Q: Which surface of the target, a YbjN domain-containing protein from Corynebacterium, does this 88-residue minibinder cover?

A: A hydrophobic patch formed by a strand, nearby loops and a long helix, edged with acidic residues. The structures and binding effects discussed here are all model predictions, not experimental findings.

Q: The target sequence is: MSSNNTTPPNASQSAADGAELPSAPDAETVAEVNAAAQADSNNEPKEVTPEAVAEIFSAEGLEHRVEDGTVRSGFINAAIVVAFDSDHLIFESLWRGKIPKDMASHILLATNEHNQTHFAPTLRFFEQGEDHLAISAIRTLDITHGASYNQLGAFIMSSIDTTLQAFDFLATSFPTLVTWEDPHDEH

The starting binder is: MVTRFTILLSQLRYVVRRMPDMTDEELEESLDFLSKQFNVDIEFERFEEKDGKKLYEFSVYEKGEDEPTRVFFFMEGNEIDVKYYRPN

Predicted starting complex, target first:
Amino acid sequence: MSSNNTTPPNASQSAADGAELPSAPDAETVAEVNAAAQADSNNEPKEVTPEAVAEIFSAEGLEHRVEDGTVRSGFINAAIVVAFDSDHLIFESLWRGKIPKDMASHILLATNEHNQTHFAPTLRFFEQGEDHLAISAIRTLDITHGASYNQLGAFIMSSIDTTLQAFDFLATSFPTLVTWEDPHDEH
Amino acid sequence: MVTRFTILLSQLRYVVRRMPDMTDEELEESLDFLSKQFNVDIEFERFEEKDGKKLYEFSVYEKGEDEPTRVFFFMEGNEIDVKYYRPN
Repeated sequence: MSSNNTTPPNASQSAADGAELPSAPDAETVAEVNAAAQADSNNEPKEVTPEAVAEIFSAEGLEHRVEDGTVRSGFINAAIVVAFDSDHLIFESLWRGKIPKDMASHILLATNEHNQTHFAPTLRFFEQGEDHLAISAIRTLDITHGASYNQLGAFIMSSIDTTLQAFDFLATSFPTLVTWEDPHDEH
Repeated sequence: MVTRFTILLSQLRYVVRRMPDMTDEELEESLDFLSKQFNVDIEFERFEEKDGKKLYEFSVYEKGEDEPTRVFFFMEGNEIDVKYYRPN
């Protein structure tokens, strides 16, 4: 007994019984066709531009701005920059925590542990001023052949999620050394 | 699935971790920032502690809605669990 013969969705048996005047499709049918066409377009690879990235942020309802060919955003514990380098999209986040330089060995061990046990993001640290270290998280997407709307959306949203998880790991590892910063003042 | 709301929950989890070290002003500023970033209104409702277990409750109002999603963080040591209830 085969059960997989329902091919067309919405075999509308009841629509044929009325005393209606068959002509143009109704609004629900037009909306269904338009939604299917949009879904197909969202899987088509396209050139990846700052505007395409900004469209992902807008569609997800996340505050952002386009600045100098980059898309910038921010969260309470992270500053986000999405940039372009050759045929790669670069998702880079600066952790808002500040670490004294005398903690460098502890930070090196924590970032190395994360990087050895997680595919993404890659944690890096660098000098910030004379007495402090900063940490960034980075992830890249090869866009040589473009990306679809759905691929770009998945990359952006998963990059946010994994970055915030990595920064939560840092916050739990060093709770007494992390100073609180107001994200509003990200200059 | 990663959504605007799951990212907001991650942000509120970070706030909950920091709340013992925050002033009331810092908490208000943090919630105002998140409200703007996610286009919602966030209110802190209450804190309870019993037998080393902590509970933090927030209300998240989507713009134009008068009933919030209620968000509860349950903290024991470094472990934080979250539950939330949509208005229906």

Each variant is compared with the parent, the best design so far. Binder Val2, in the opening loop, rests on target Met157 and Asp161. Does V2Y gain or lose affinity?

A: It is predicted to lose affinity. Tyrosine keeps Asp161 but leaves Met157, suggesting that compact valine fits better.

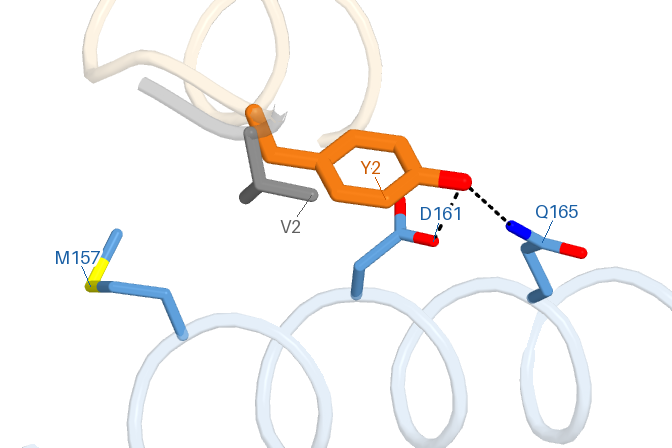
V2Y near target Met157, Asp161 and Gln165, with the old side chain gray, the new one orange and target residues blue. The close-ups each come from a single predicted structure, whose polar contacts are dashed; the description keeps to bonds found in a majority of the models.

Q: In the binder's first helix, Gln11 touches target Phe75 and hydrogen-bonds to Asn77 and the Ile76 backbone, while Arg18 grazes Trp180. Is Q11T/R18Y stronger or weaker?

A: Much weaker, by prediction. Tyr18 lies against target Val178 and Trp180, but Thr11 keeps only Phe75. Threonine may be too short for those hydrogen bonds, though neither substitution is isolated.

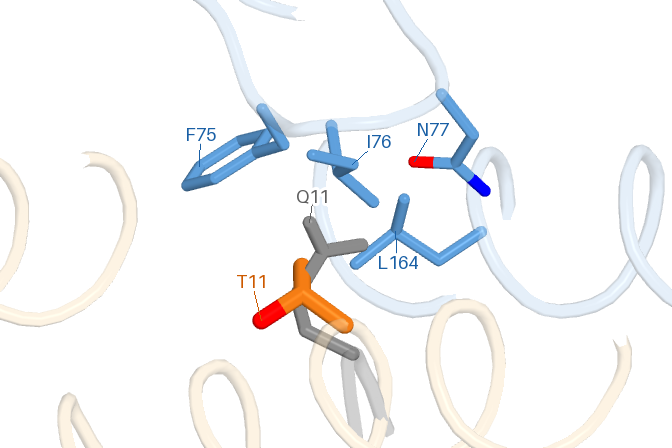
Q11T with target Phe75, Ile76 and Asn77.

Q: In the binder's second helix, Gln37 hydrogen-bonds to target Glu63, Ser73 and Gly74, and Phe38 contacts Leu62 and Phe75. Is Q37D/F38N an upgrade or a downgrade?

A: A large predicted downgrade, with no reliable placement of the binder. Putting a negative charge near Glu63 and removing a hydrophobic ring could both contribute.

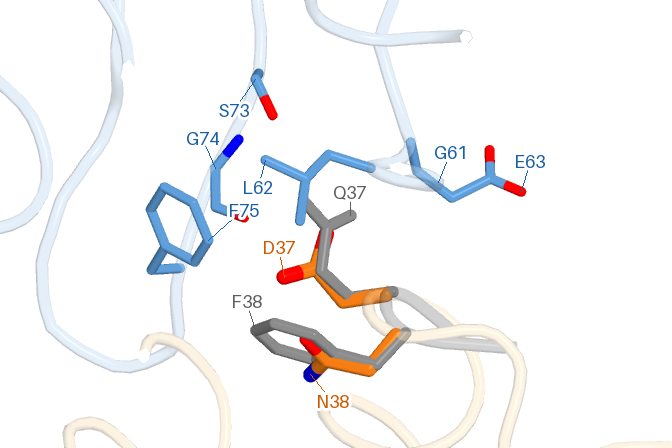
Q37D/F38N laid onto the parent's pose, with target Leu62, Glu63 and Phe75.

Q: Binder Ile7, in the first helix, nestles against target Phe75, Met157 and Ile160. What does I7K do to affinity?

A: Predicted affinity falls sharply, and no convincing pose emerges. Burying a charge among these nonpolar side chains is probably too costly.

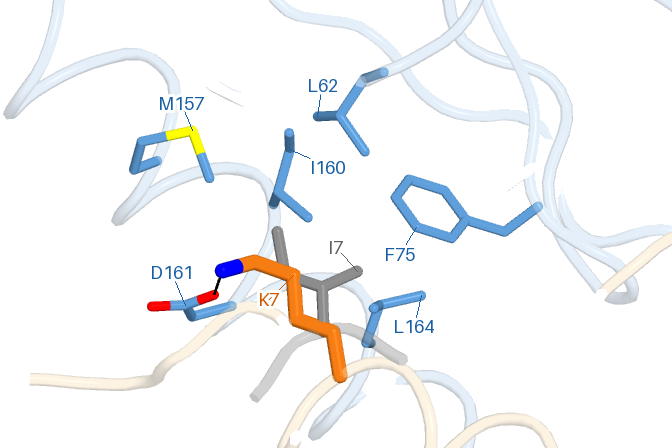
I7K with target Phe75, Met157 and Ile160.

Q: Further along, binder Tyr14 touches target Ile76, Asn77 and Ala171. Would Y14L bind more strongly or more weakly?

A: More strongly in the model, so it becomes the parent. Leucine retains only Asn77. The contacts don't explain the gain, though a smaller side chain may sit more comfortably here.

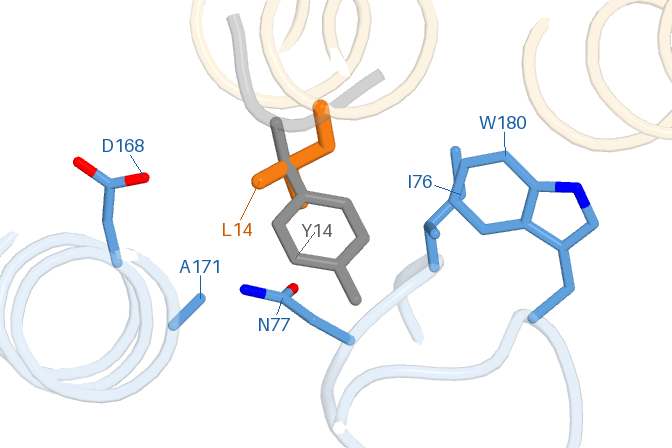
Y14L with target Ile76, Asn77 and Ala171.

Q: Binder Thr3 brushes target Met157, and Phe33, in the second helix, covers Phe75 and Ile76. How does T3L/F33V rate?

A: As a large computed downgrade. Leu3 settles on Met157, but Val33 makes no lasting contact, the binder shifts, and its Val2 loses hold. Removing the ring is a plausible cause, although Leu3 may share responsibility.

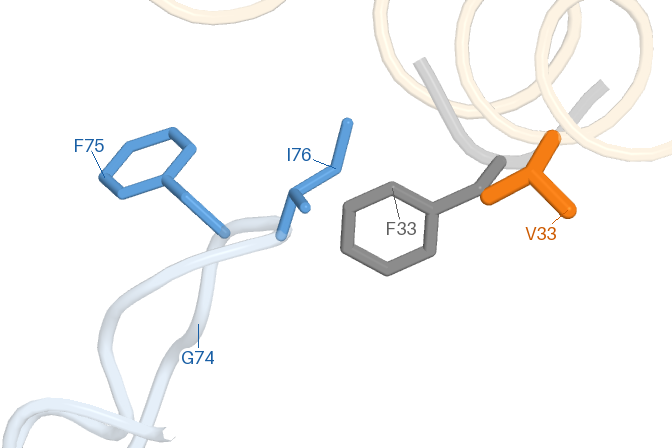
F33V with target Gly74, Phe75 and Ile76.

Q: Returning to binder Ile7, against target Phe75, Met157 and Ile160, does I7L gain or lose affinity?

A: Neither, by prediction, so the parent stays. Leucine touches Ile160 and Asp161 instead. Unlike lysine, it keeps the site nonpolar, which likely explains the tolerance.

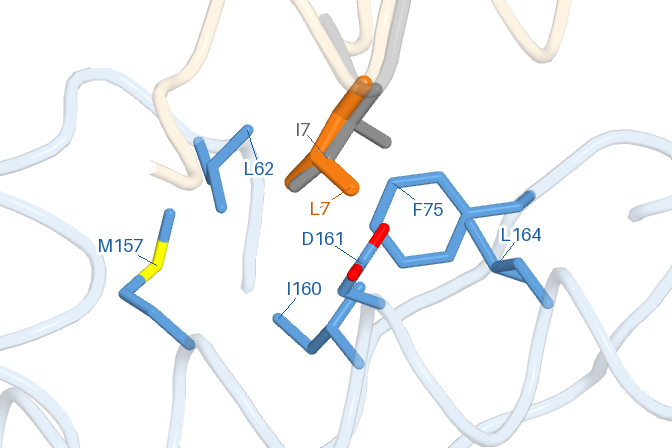
I7L with target Phe75, Ile160 and Asp161.

Q: Binder Asp66 sits in a loop with no steady target contact. Is D66E stronger or weaker?

A: Modelled binding is comparable, and Asp66 stays. Glutamate keeps the charge and likewise makes no contact.

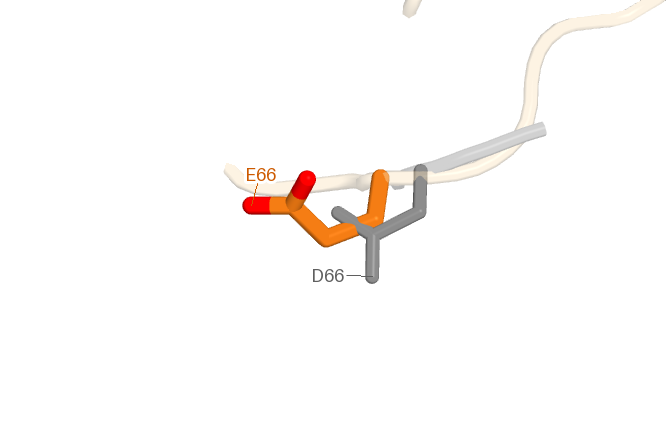
D66E, with no target residue close enough to draw.

Q: Binder Ser30, in the second helix, touches and hydrogen-bonds to target Trp180. Is S30N an upgrade?

A: It is a predicted sideways move, and isn't kept. Asparagine only skims Ile76 and Trp180, so the hydrogen bond seems dispensable.

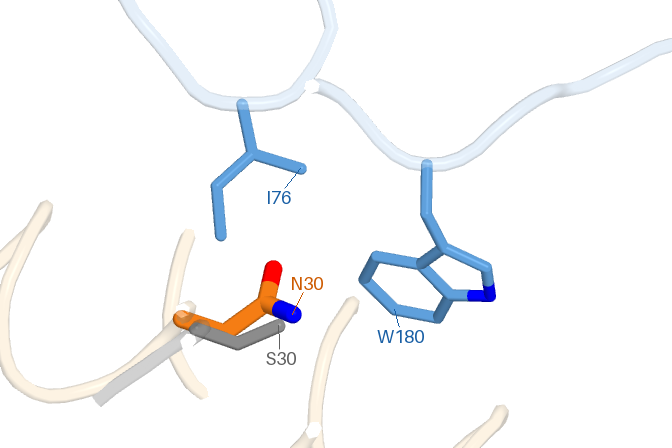
S30N with target Ile76 and Trp180.

Q: Binder Arg4 hydrogen-bonds to the target's Glu60 backbone and lies along Gly61 and Leu62, while Gln11 bonds to Ile76 and Asn77. Does R4G/Q11S gain affinity or lose it?

A: It is expected to lose a great deal, and no trustworthy pose remains. Both side chains probably lose their reach, and glycine may loosen the helix, but the effects can't be separated.

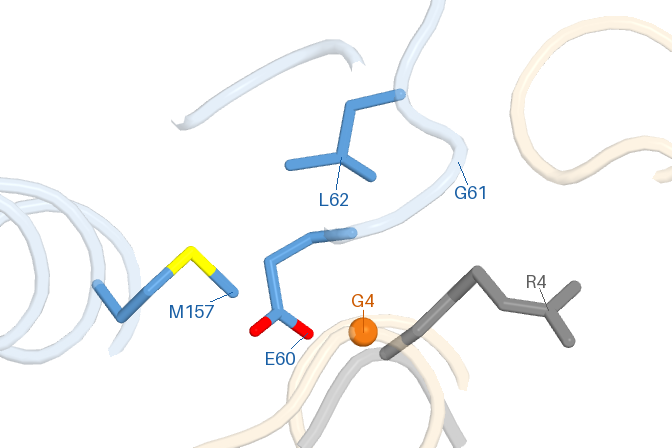
R4G with target Glu60, Gly61 and Leu62.

Q: Binder Asp21, late in the first helix, has no lasting target contact, and Ser30 bonds to target Trp180. Is D21R/S30T stronger or weaker?

A: Stronger by prediction, and both substitutions carry forward. Thr30 trades Trp180 for Ile76, while Arg21 makes no steady contact. Threonine's methyl may suit Ile76, or the charge reversal may suit this acidic target.

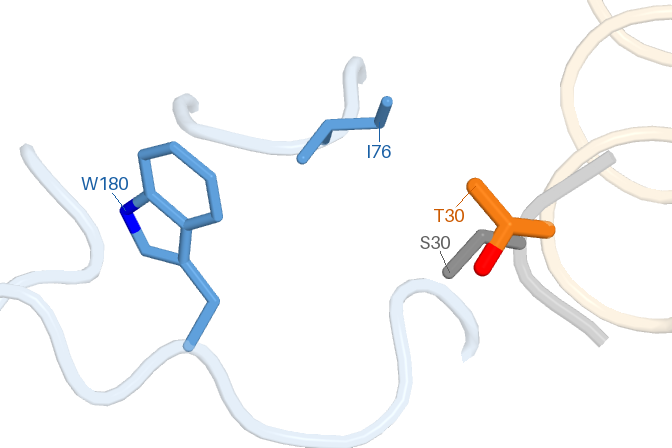
S30T with target Ile76 and Trp180.

Q: Binder Val2 still rests on target Met157 and Asp161. Is V2R an upgrade or a downgrade?

A: A predicted downgrade, despite a new salt bridge to Asp161. Like tyrosine, arginine gives up Met157, so that hydrophobic contact appears to be worth more.

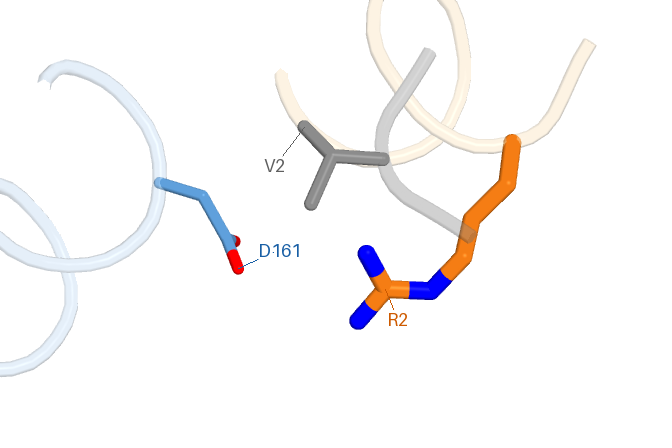
V2R with target Asp161, the old binder laid onto the new pose.

Q: In this parent, binder Ile7 contacts target Phe75 and Ile160. Does I7L change affinity now?

A: The model shows neither gain nor loss, and isoleucine stays. Leucine again meets Ile160 and Asp161, suggesting that either nonpolar shape serves.

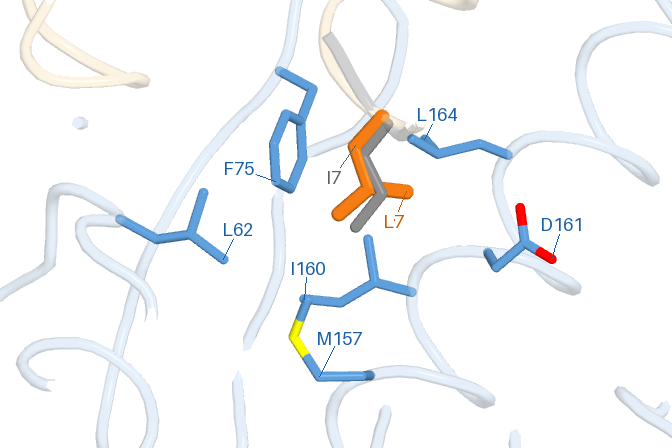
I7L with target Phe75, Ile160 and Asp161.

Q: Binder Phe47, in the first strand, makes no sustained target contact. Would F47M be stronger or weaker?

A: Comparable in the prediction, so it isn't adopted. Methionine also stays clear of the target, which probably explains the indifference.

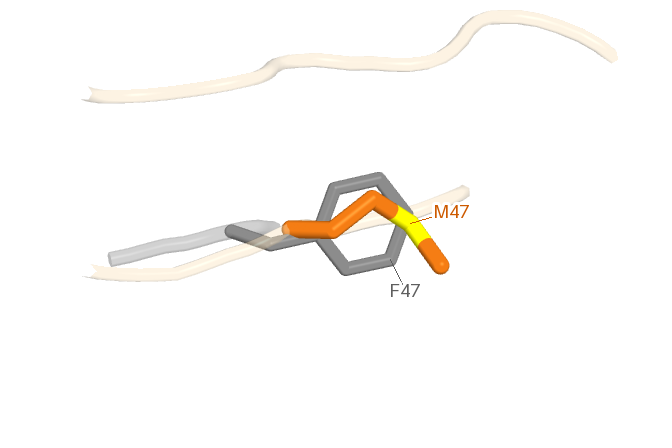
F47M, with no target residue near enough to show.

Q: Binder Phe33 touches target Phe75, Ile76, Pro183 and His184, and Gln37 hydrogen-bonds to the Glu63 and Gly74 backbones. How does F33W/Q37Y rate?

A: As a large predicted downgrade. Trp33 keeps only Ile76 and Pro183. Tyr37 reaches Phe75 and still bonds to Gly74, but the backbone bond to Glu63 disappears, as does binder Arg4's bond to Glu60. Two bulkier side chains may crowd this edge.

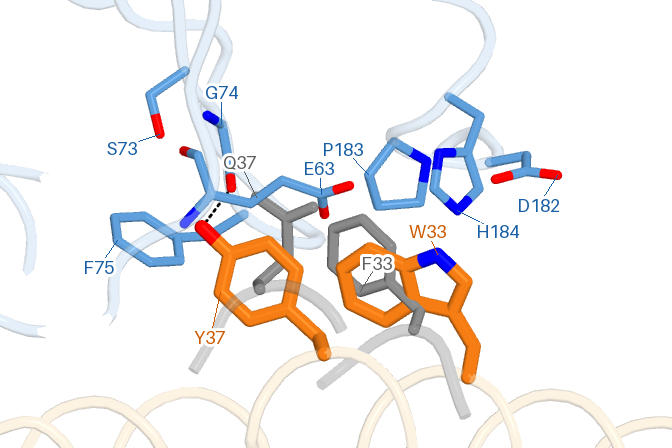
F33W/Q37Y with target Glu63, Gly74, Phe75 and Pro183.

Q: In the first helix, binder Ser10 just reaches target Leu164, and Leu14 contacts Ile76 and Asn77. Does S10W/L14S gain or lose affinity?

A: It gains predicted affinity and becomes the parent. Trp10 spreads over target Leu164, Gln165 and Asp168 and hydrogen-bonds to Asp161. Ser14 bonds to Asn77 and touches Trp180. The binder shifts, and its Arg13 and Arg17 form salt bridges with Asp168. The large ring may fill unused space while serine lets the helix settle, but neither earns the credit alone.

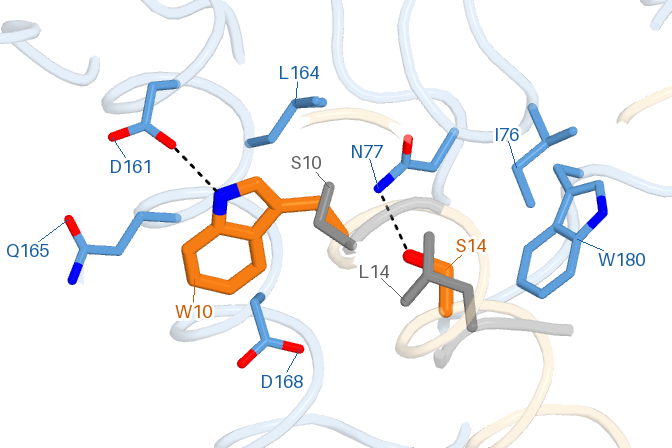
S10W/L14S with target Asn77, Asp161, Leu164, Asp168 and Trp180.

Q: Which design is best overall?

A: That one, with S10W/Y14S/D21R/S30T relative to the start. It is predicted to bind far better, with a confidently modelled interface in which Arg21 now hydrogen-bonds to the target's Pro175 backbone.

Its sequence is: MVTRFTILLWQLRSVVRRMPRMTDEELEETLDFLSKQFNVDIEFERFEEKDGKKLYEFSVYEKGEDEPTRVFFFMEGNEIDVKYYRPN

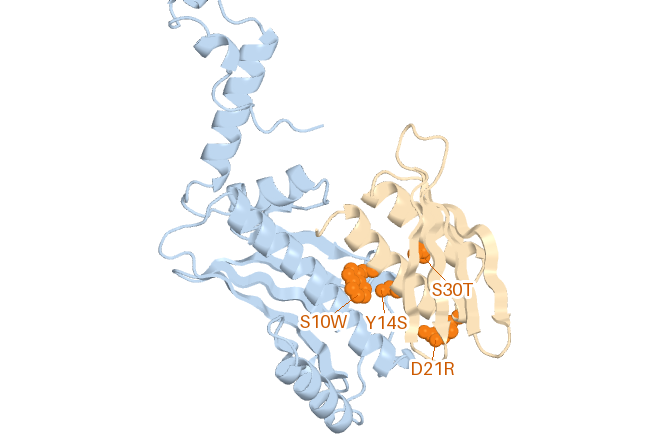
The final complex, with the target pale blue, the binder pale orange and side chains that differ from the start as orange spheres.

Q: So what does this target want from a binder?

A: The predictions favor a hydrophobic center: isoleucine or leucine at binder position 7 against target Ile160, and compact Val2 on Met157. Paired substitutions also suggest keeping binder Phe33 and Phe38 over target Ile76 and Phe75, with Arg4, Gln11 and Gln37 reaching for backbone hydrogen bonds.

Along the target's long helix, they favor binder Trp10 over Leu164, paired with a small residue at 14, and arginines facing Asp168. Arg21 and Thr30 are favored as a pair. The changes to avoid are lysine at 7, tyrosine or arginine at 2, and combinations that shorten Gln11 or substantially resize the side chains at 33, 37 and 38.